Researcher: A tryptophan on a helix, with an arginine and several aspartates nearby, marks this site on glycerophosphoryl diester phosphodiesterase from Pseudomonadota. The binder is an antibody Fv.

Target sequence: MPRGLLLDTLWSGWLETALTLDCIAVVCNQDLWDGSSVTQARSAGLRLLAYTVNDEWAAQRLTALGIDGIITDRVDLFAPAAG

Starting design: VH: EVQLQESGPSLVKPSQTLSLTCSVTGDSITSGHWSWIRKFPGNKLEYMGYIYYDGRTTYHPSLKSRISITRDTSKNQYYLQLNSVTTEDTATYYCASTYDYVWGAGTTVTVSS VL: DIVLTQSPATLSVTPGDSVSLSCRASQSINSLLHWYQQKSHESPRLLIKYATTLLSGIPSRFSGSGSGTDFTLSINSVETEDFGMYFCQQLFTDPLTFGGGTKLEIK

Co-folded model of the target and the binder:
């Protein structure tokens, strides 16, 4: 069964743990993703998700960083038809 | 339309605390993300930090020991406090809405004896 | 911290000239770079977001290019209103940082 490691902090060994558990994804609090953490996880071949992204500035930055997806409460704000 | 206006003292003595207010109209500070930026003499810009829609903050590491950004959502204002200022903190201070790409007019603060 | 090096520090031109302003990052920042203009006695104004996207209301003579470490802001046929300071800013990693600026001035 595919697994994702859910993180609310970047504790020591988070990346090694994701790989040891055969995770296919890391799901991080939006504030944990920056250029350094994205580069580390992507280099390990993991999919990158962010939660809970409810504001467009954060969504735009995370998209430009190369995040694979967001988890949001604001389906009205991030719907494809909303642009 | 979103408008931001800085207010506070134009002169602060060394070792004191610099306190500035950003008054926001045209949008709620509980929507988007709100920042403080300063421009030094010689045109160098420094992103000091920001406060998120939910009250979380991010600060420049060189300022982390003496900066505080707070807000009062009932007044639609957010604030900068910078402790233990020196003459090197002399700058023009701007508040800004990153979401709307709008900056306040800026307020010049001189730190001098 | 990611250092952004802008060159030249000062660029003196005649209205009508076309110019390119350089911003070089100390490491790859993908396309997470903004360009700002600040005219005398005004607040900074965002021109280009994410290296290449021109903001609404900004004249089409402005364009941005580059990714990774080397970025360029181009102004095709400079107008008198374009003189002022230009700054790049990275959003790749905290702390968010600005370049040292390029002053565009009349020759």

Modeller: All structures and outcomes here are computed predictions of binding, not measurements. H: and L: mark the binder's heavy and light chains, and target residues have no prefix. Numbering is sequential along each chain, not by an antibody scheme. The template is the best design so far.

Researcher: What comes of H:Y53D in CDR-H2 with L:T93D in CDR-L3?

Modeller: The modelled interface improves, making this the template. The starting design has no reliable pose, but now L:Asp93 hydrogen-bonds to Ser36 and to the backbone of Gly35 and Ser36. These begin a helix, where free backbone amides suit a carboxylate. That may outweigh the like charges, L:Asp93 near Asp34 and H:Asp53 near Asp55, though neither change is isolated.

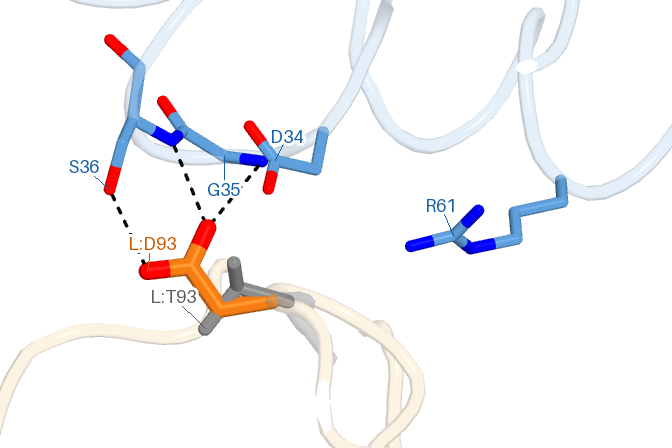
L:T93D is shown with the old side chain gray, the new one orange, and target Asp34, Gly35, Ser36 and Arg61 blue. The close-ups each come from a single predicted structure, whose polar contacts are dashed; the discussion ignores those that don't recur across predictions.

Researcher: And H:Y101H in CDR-H3 with L:L32D in CDR-L1?

Modeller: The pair is predicted to be severely damaging. In the template, H:Tyr101 rests on Trp57, and L:Leu32 on Ala64 and Leu65; afterwards no dependable pose remains. A charge against that nonpolar patch is probably costly, but the smaller ring may contribute.

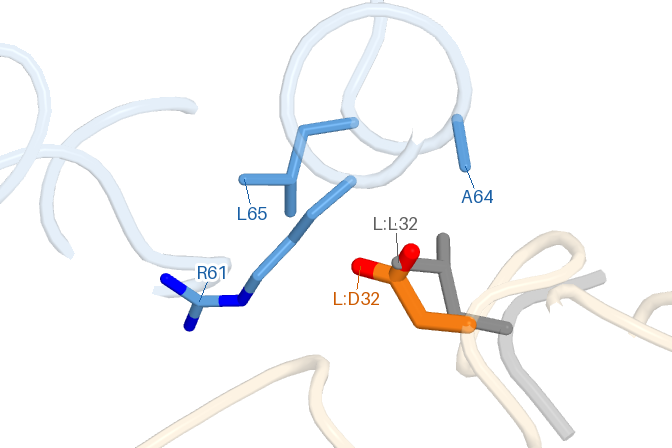
L:L32D is shown beside Arg61, Ala64 and Leu65.

Researcher: How about H:Y52L in CDR-H2 with L:D93S?

Modeller: The modelled interface deteriorates, and the pose becomes uncertain. The changes remove a ring lying against Gln30 and Asp31 and the carboxylate at the helix start. Either loss could be responsible.

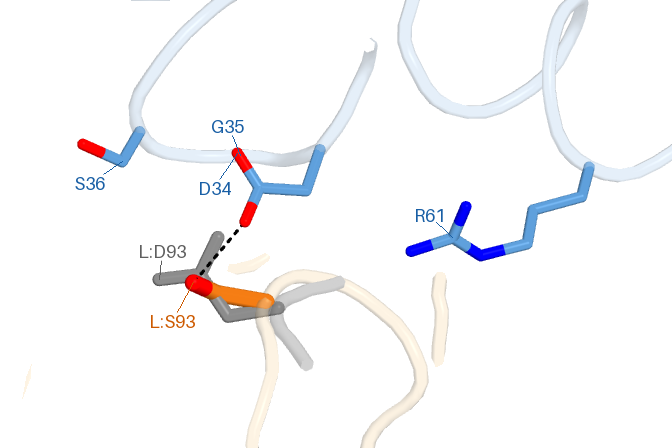
L:D93S appears with Asp34, Gly35, Ser36 and Arg61.

Researcher: What about H:H33Y in CDR-H1 with L:D93T?

Modeller: This is predicted to be damaging. The template's H:His33 hydrogen-bonds to Asp55 and lies against Trp57 and Ala58, while L:Asp93 holds the helix start. With both replaced, the binder cannot be placed reliably, so the cause is unclear.

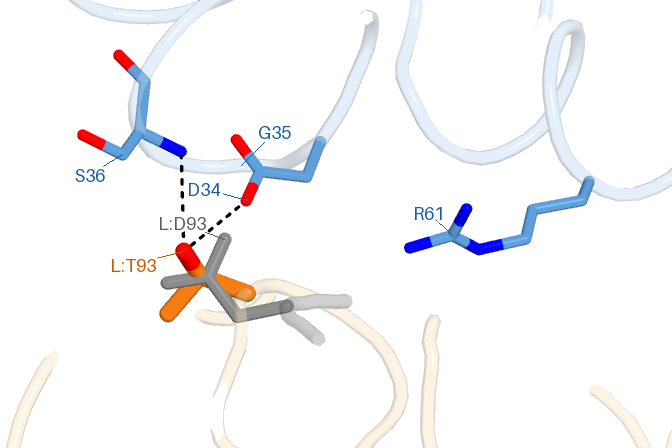
L:D93T is drawn near Asp34, Gly35, Ser36 and Arg61.

Researcher: What does the framework change L:K49H do?

Modeller: It is predicted to be advantageous and joins the template. Both side chains only graze Gln60, so local contacts don't explain why. Elsewhere, the H:His33 backbone gains a hydrogen bond to Asp55, H:Tyr50 gains one to Arg61, and H:Tyr52 meets Ala58, suggesting an indirect effect.

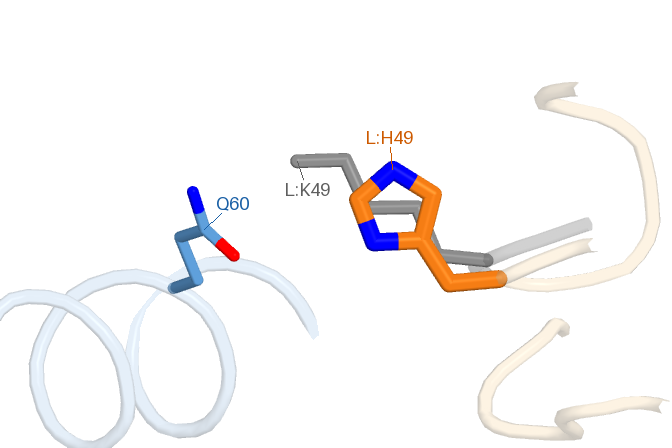
L:K49H is shown next to Gln60.

Researcher: Suppose H:D53Y and L:D93T restore those starting residues?

Modeller: The modelled interface deteriorates, so both aspartates stay. H:Asp53 skims Gln30, Asn54 and Asp55, whereas the tyrosine finds no lasting contact. L:Thr93 hydrogen-bonds to Asp34 instead of Gly35 and Ser36, and the hydrogen bonds gained in the previous round disappear. This fits a preference for aspartate at the helix start without proving it.

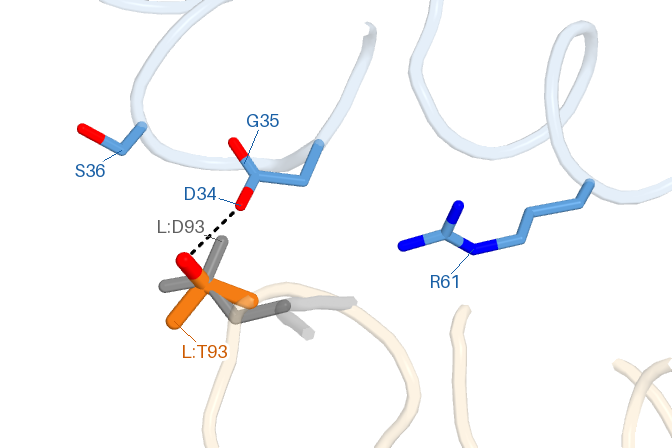
L:D93T appears beside Asp34, Gly35, Ser36 and Arg61.

Researcher: And H:G32R in CDR-H1?

Modeller: It is predicted to be tolerated, with no gain, so the template stands. Glycine brushes Asp55, and arginine merely brushes Trp57. The pose shifts: H:His33 gains a hydrogen bond to Asp31, but H:Asp53 and H:Asp54 approach that same negative charge, and H:Tyr50 loses its hold on Trp57 and Arg61.

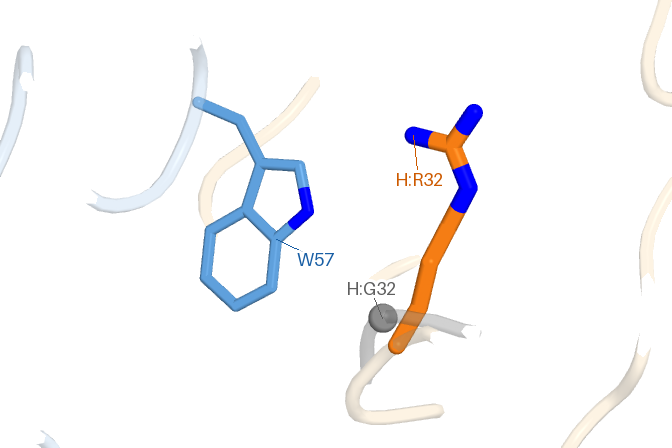
H:G32R is shown near Trp57, with the old binder laid onto the new pose.

Researcher: What happens with H:G32T and L:L32F?

Modeller: The modelled interface deteriorates sharply, leaving no credible pose. Phenylalanine is nonpolar but may be too bulky for leucine's place against Ala64 and Leu65. Threonine could also disturb the heavy-chain loop, although the arginine result suggests glycine is not essential there.

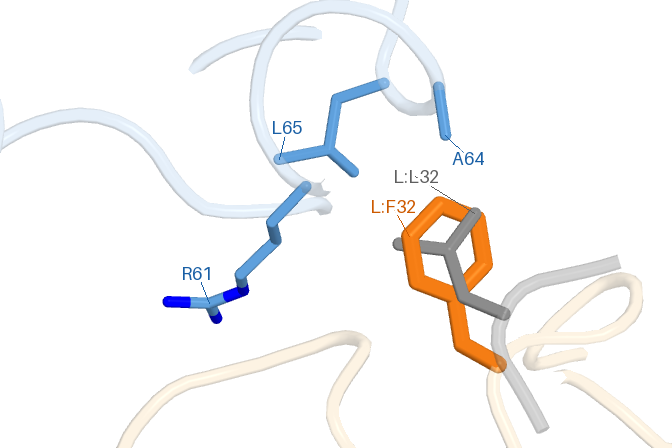
L:L32F is drawn with Arg61, Ala64 and Leu65.

Researcher: How does H:Y99I in CDR-H3 fare?

Modeller: The modelled interface holds about level, and the template is kept. H:Tyr99 hydrogen-bonds to Glu56 and leans on it, Trp57 and Gln60, while isoleucine makes no stable contact. New hydrogen bonds, from the H:His33 side chain to Asp55 and from H:Asp53 to Gln30, may compensate.

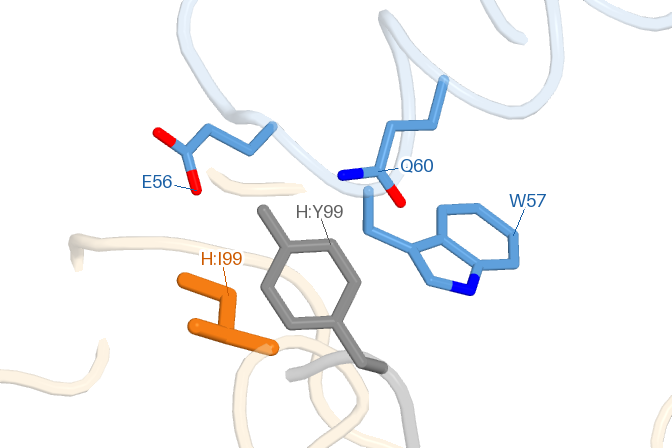
H:Y99I appears with Glu56, Trp57 and Gln60.

Researcher: What of H:D54Y in CDR-H2 with L:L91Y in CDR-L3?

Modeller: Together they are predicted to be highly damaging, and no trustworthy pose survives. In the template, H:Asp54 hydrogen-bonds to Gln30, while L:Leu91 sits against Trp57 and bonds to Arg61 through its backbone. A large ring might crowd either spot.

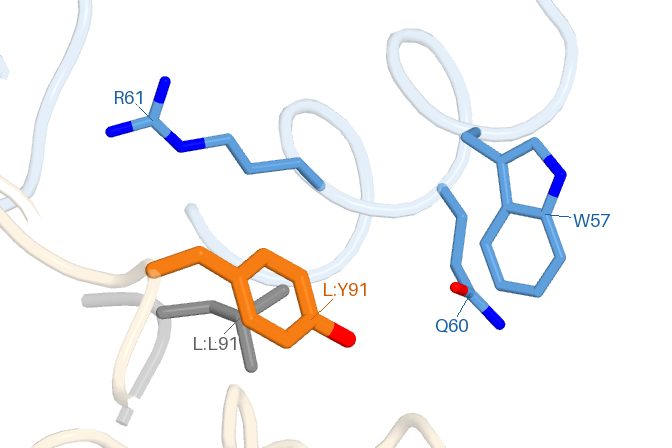
L:L91Y is shown beside Trp57, Gln60 and Arg61.

Researcher: And H:D53Y with L:D94K in CDR-L3?

Modeller: The modelled interface improves, and both changes enter the template. L:Asp94 pairs with Arg61 but lies near the negative Asp34. Lysine reverses that, forming a salt bridge with Asp34 while lying near the positive Arg61, and it also reaches the Asp31 backbone. H:Tyr53 now hydrogen-bonds to Gln30 and the backbone of Thr52 and Asn54, so its contacts seem to depend on context. H:Tyr50 trades its bond to Arg61 for one to Asp31, which H:Tyr52 also engages. Lysine plausibly suits this acidic stretch, but the credit cannot be divided.

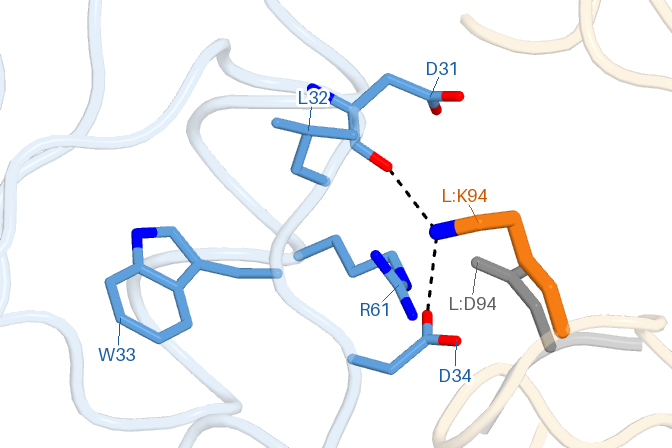
L:D94K is drawn with Asp31, Leu32, Trp33, Asp34 and Arg61.

Researcher: What follows from H:H33G with H:Y99H?

Modeller: They are predicted to be tolerated, leaving the template as it is. Glycine gives up the contacts with Asp55 and Trp57, and H:His99 loses Glu56 and only skims Trp57. H:Tyr52 moves against Trp57, but the contacts don't fully explain why the losses cost so little.

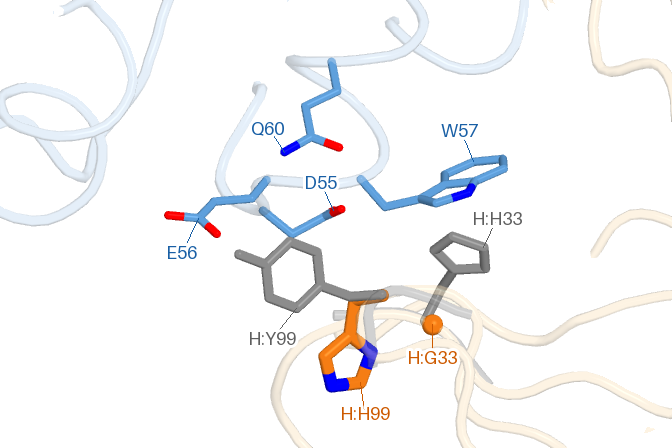
H:Y99H and H:H33G appear with Asp55, Glu56, Trp57 and Gln60.

Researcher: How about H:H33Y, with H:T98E and H:Y99S in CDR-H3 and L:L96F in CDR-L3?

Modeller: The set is predicted to be advantageous and becomes the template. H:Tyr33 lies against Trp57 and Ala58 and hydrogen-bonds to Gln30, while H:Tyr53 loses its bond there. H:Ser99 gives up tyrosine's contacts with Glu56 and Trp57 but takes over from H:His33 in bonding to Asp55. H:Glu98 touches Trp57 as threonine does, and L:Phe96 reaches Arg61 as well as Trp57. Larger rings may enclose the tryptophan better, but no change is isolated, and H:H33Y also features in an earlier damaging pair.

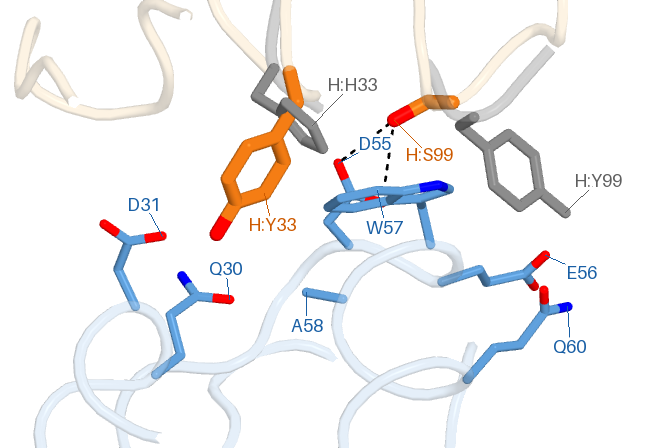
H:H33Y and H:Y99S are shown among Gln30, Asp55, Glu56, Trp57 and Ala58.

Researcher: What about L:S31N in CDR-L1 with L:H49K?

Modeller: The modelled interface is essentially unchanged, so neither is kept. Serine has no steady contact, and asparagine just grazes Ala64. Lysine turns a glancing contact with Gln60 into a hydrogen bond, without evident benefit.

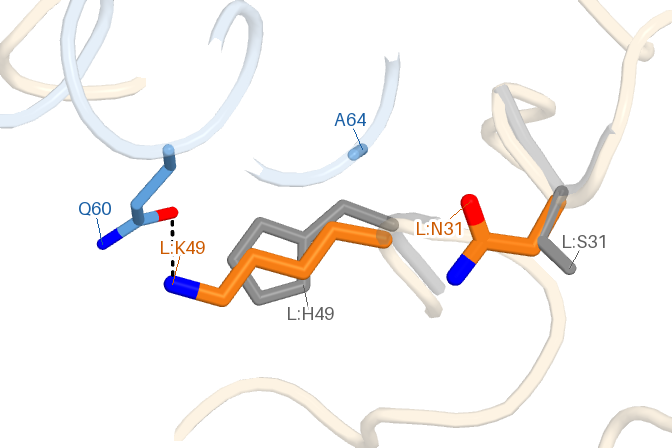
L:H49K and L:S31N are drawn with Gln60 and Ala64.

Researcher: And L:H49K alone?

Modeller: It is predicted to be tolerated, and the template retains histidine. Lysine again bonds to Gln60, and H:Tyr53 gains a bond to the Thr52 backbone. Histidine's earlier advantage therefore seems to depend on the surrounding design.

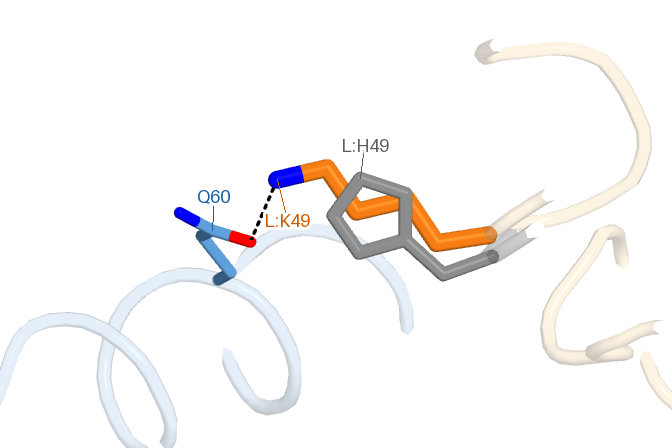
L:H49K appears beside Gln60.

Researcher: Which design is best overall?

Modeller: The template from round thirteen, carrying H:H33Y, H:T98E, H:Y99S, L:K49H, L:T93D, L:D94K and L:L96F. Its modelled interface improves greatly on the start, though confidence in it is only moderate.

Final design: VH: EVQLQESGPSLVKPSQTLSLTCSVTGDSITSGYWSWIRKFPGNKLEYMGYIYYDGRTTYHPSLKSRISITRDTSKNQYYLQLNSVTTEDTATYYCASESDYVWGAGTTVTVSS VL: DIVLTQSPATLSVTPGDSVSLSCRASQSINSLLHWYQQKSHESPRLLIHYATTLLSGIPSRFSGSGSGTDFTLSINSVETEDFGMYFCQQLFDKPFTFGGGTKLEIK

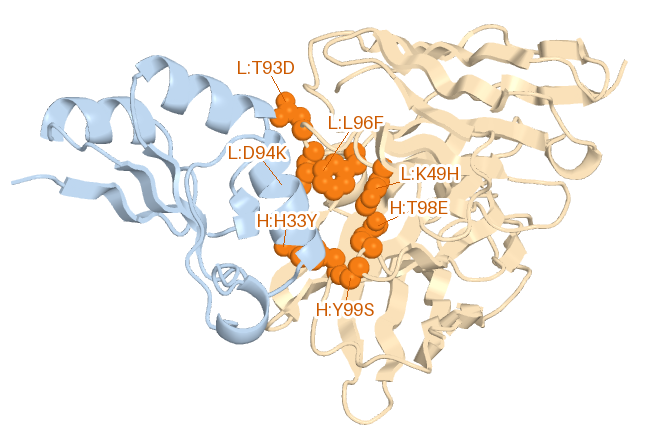
The whole final complex shows the target in pale blue, the binder in pale orange, and side chains differing from the start as orange spheres.

Researcher: So what does this target want from a binder?

Modeller: The predictions favor aromatic and nonpolar side chains around Trp57, here H:Tyr33, H:Tyr101, L:Leu91 and L:Phe96. Along the same helix, L:Tyr50 lies against Gln60 and Arg61, and L:Leu32 covers Ala64 and Leu65.

On the polar side, they favor a carboxylate at L:93 for the helix start and a lysine at L:94 for Asp34. H:Tyr50, H:Tyr52 and H:Thr58 offer hydroxyls to Asp31, as H:Ser99 does to Asp55, and H:Arg56 pairs with Asp8. H:99 accepts varied side chains.

They disfavor aspartate or phenylalanine at L:32, tyrosines at L:91 and H:54, serine or threonine at L:93, and replacing H:Tyr52 or H:Tyr101. Each of those warnings comes from paired changes, so the blame on any single residue remains an inference.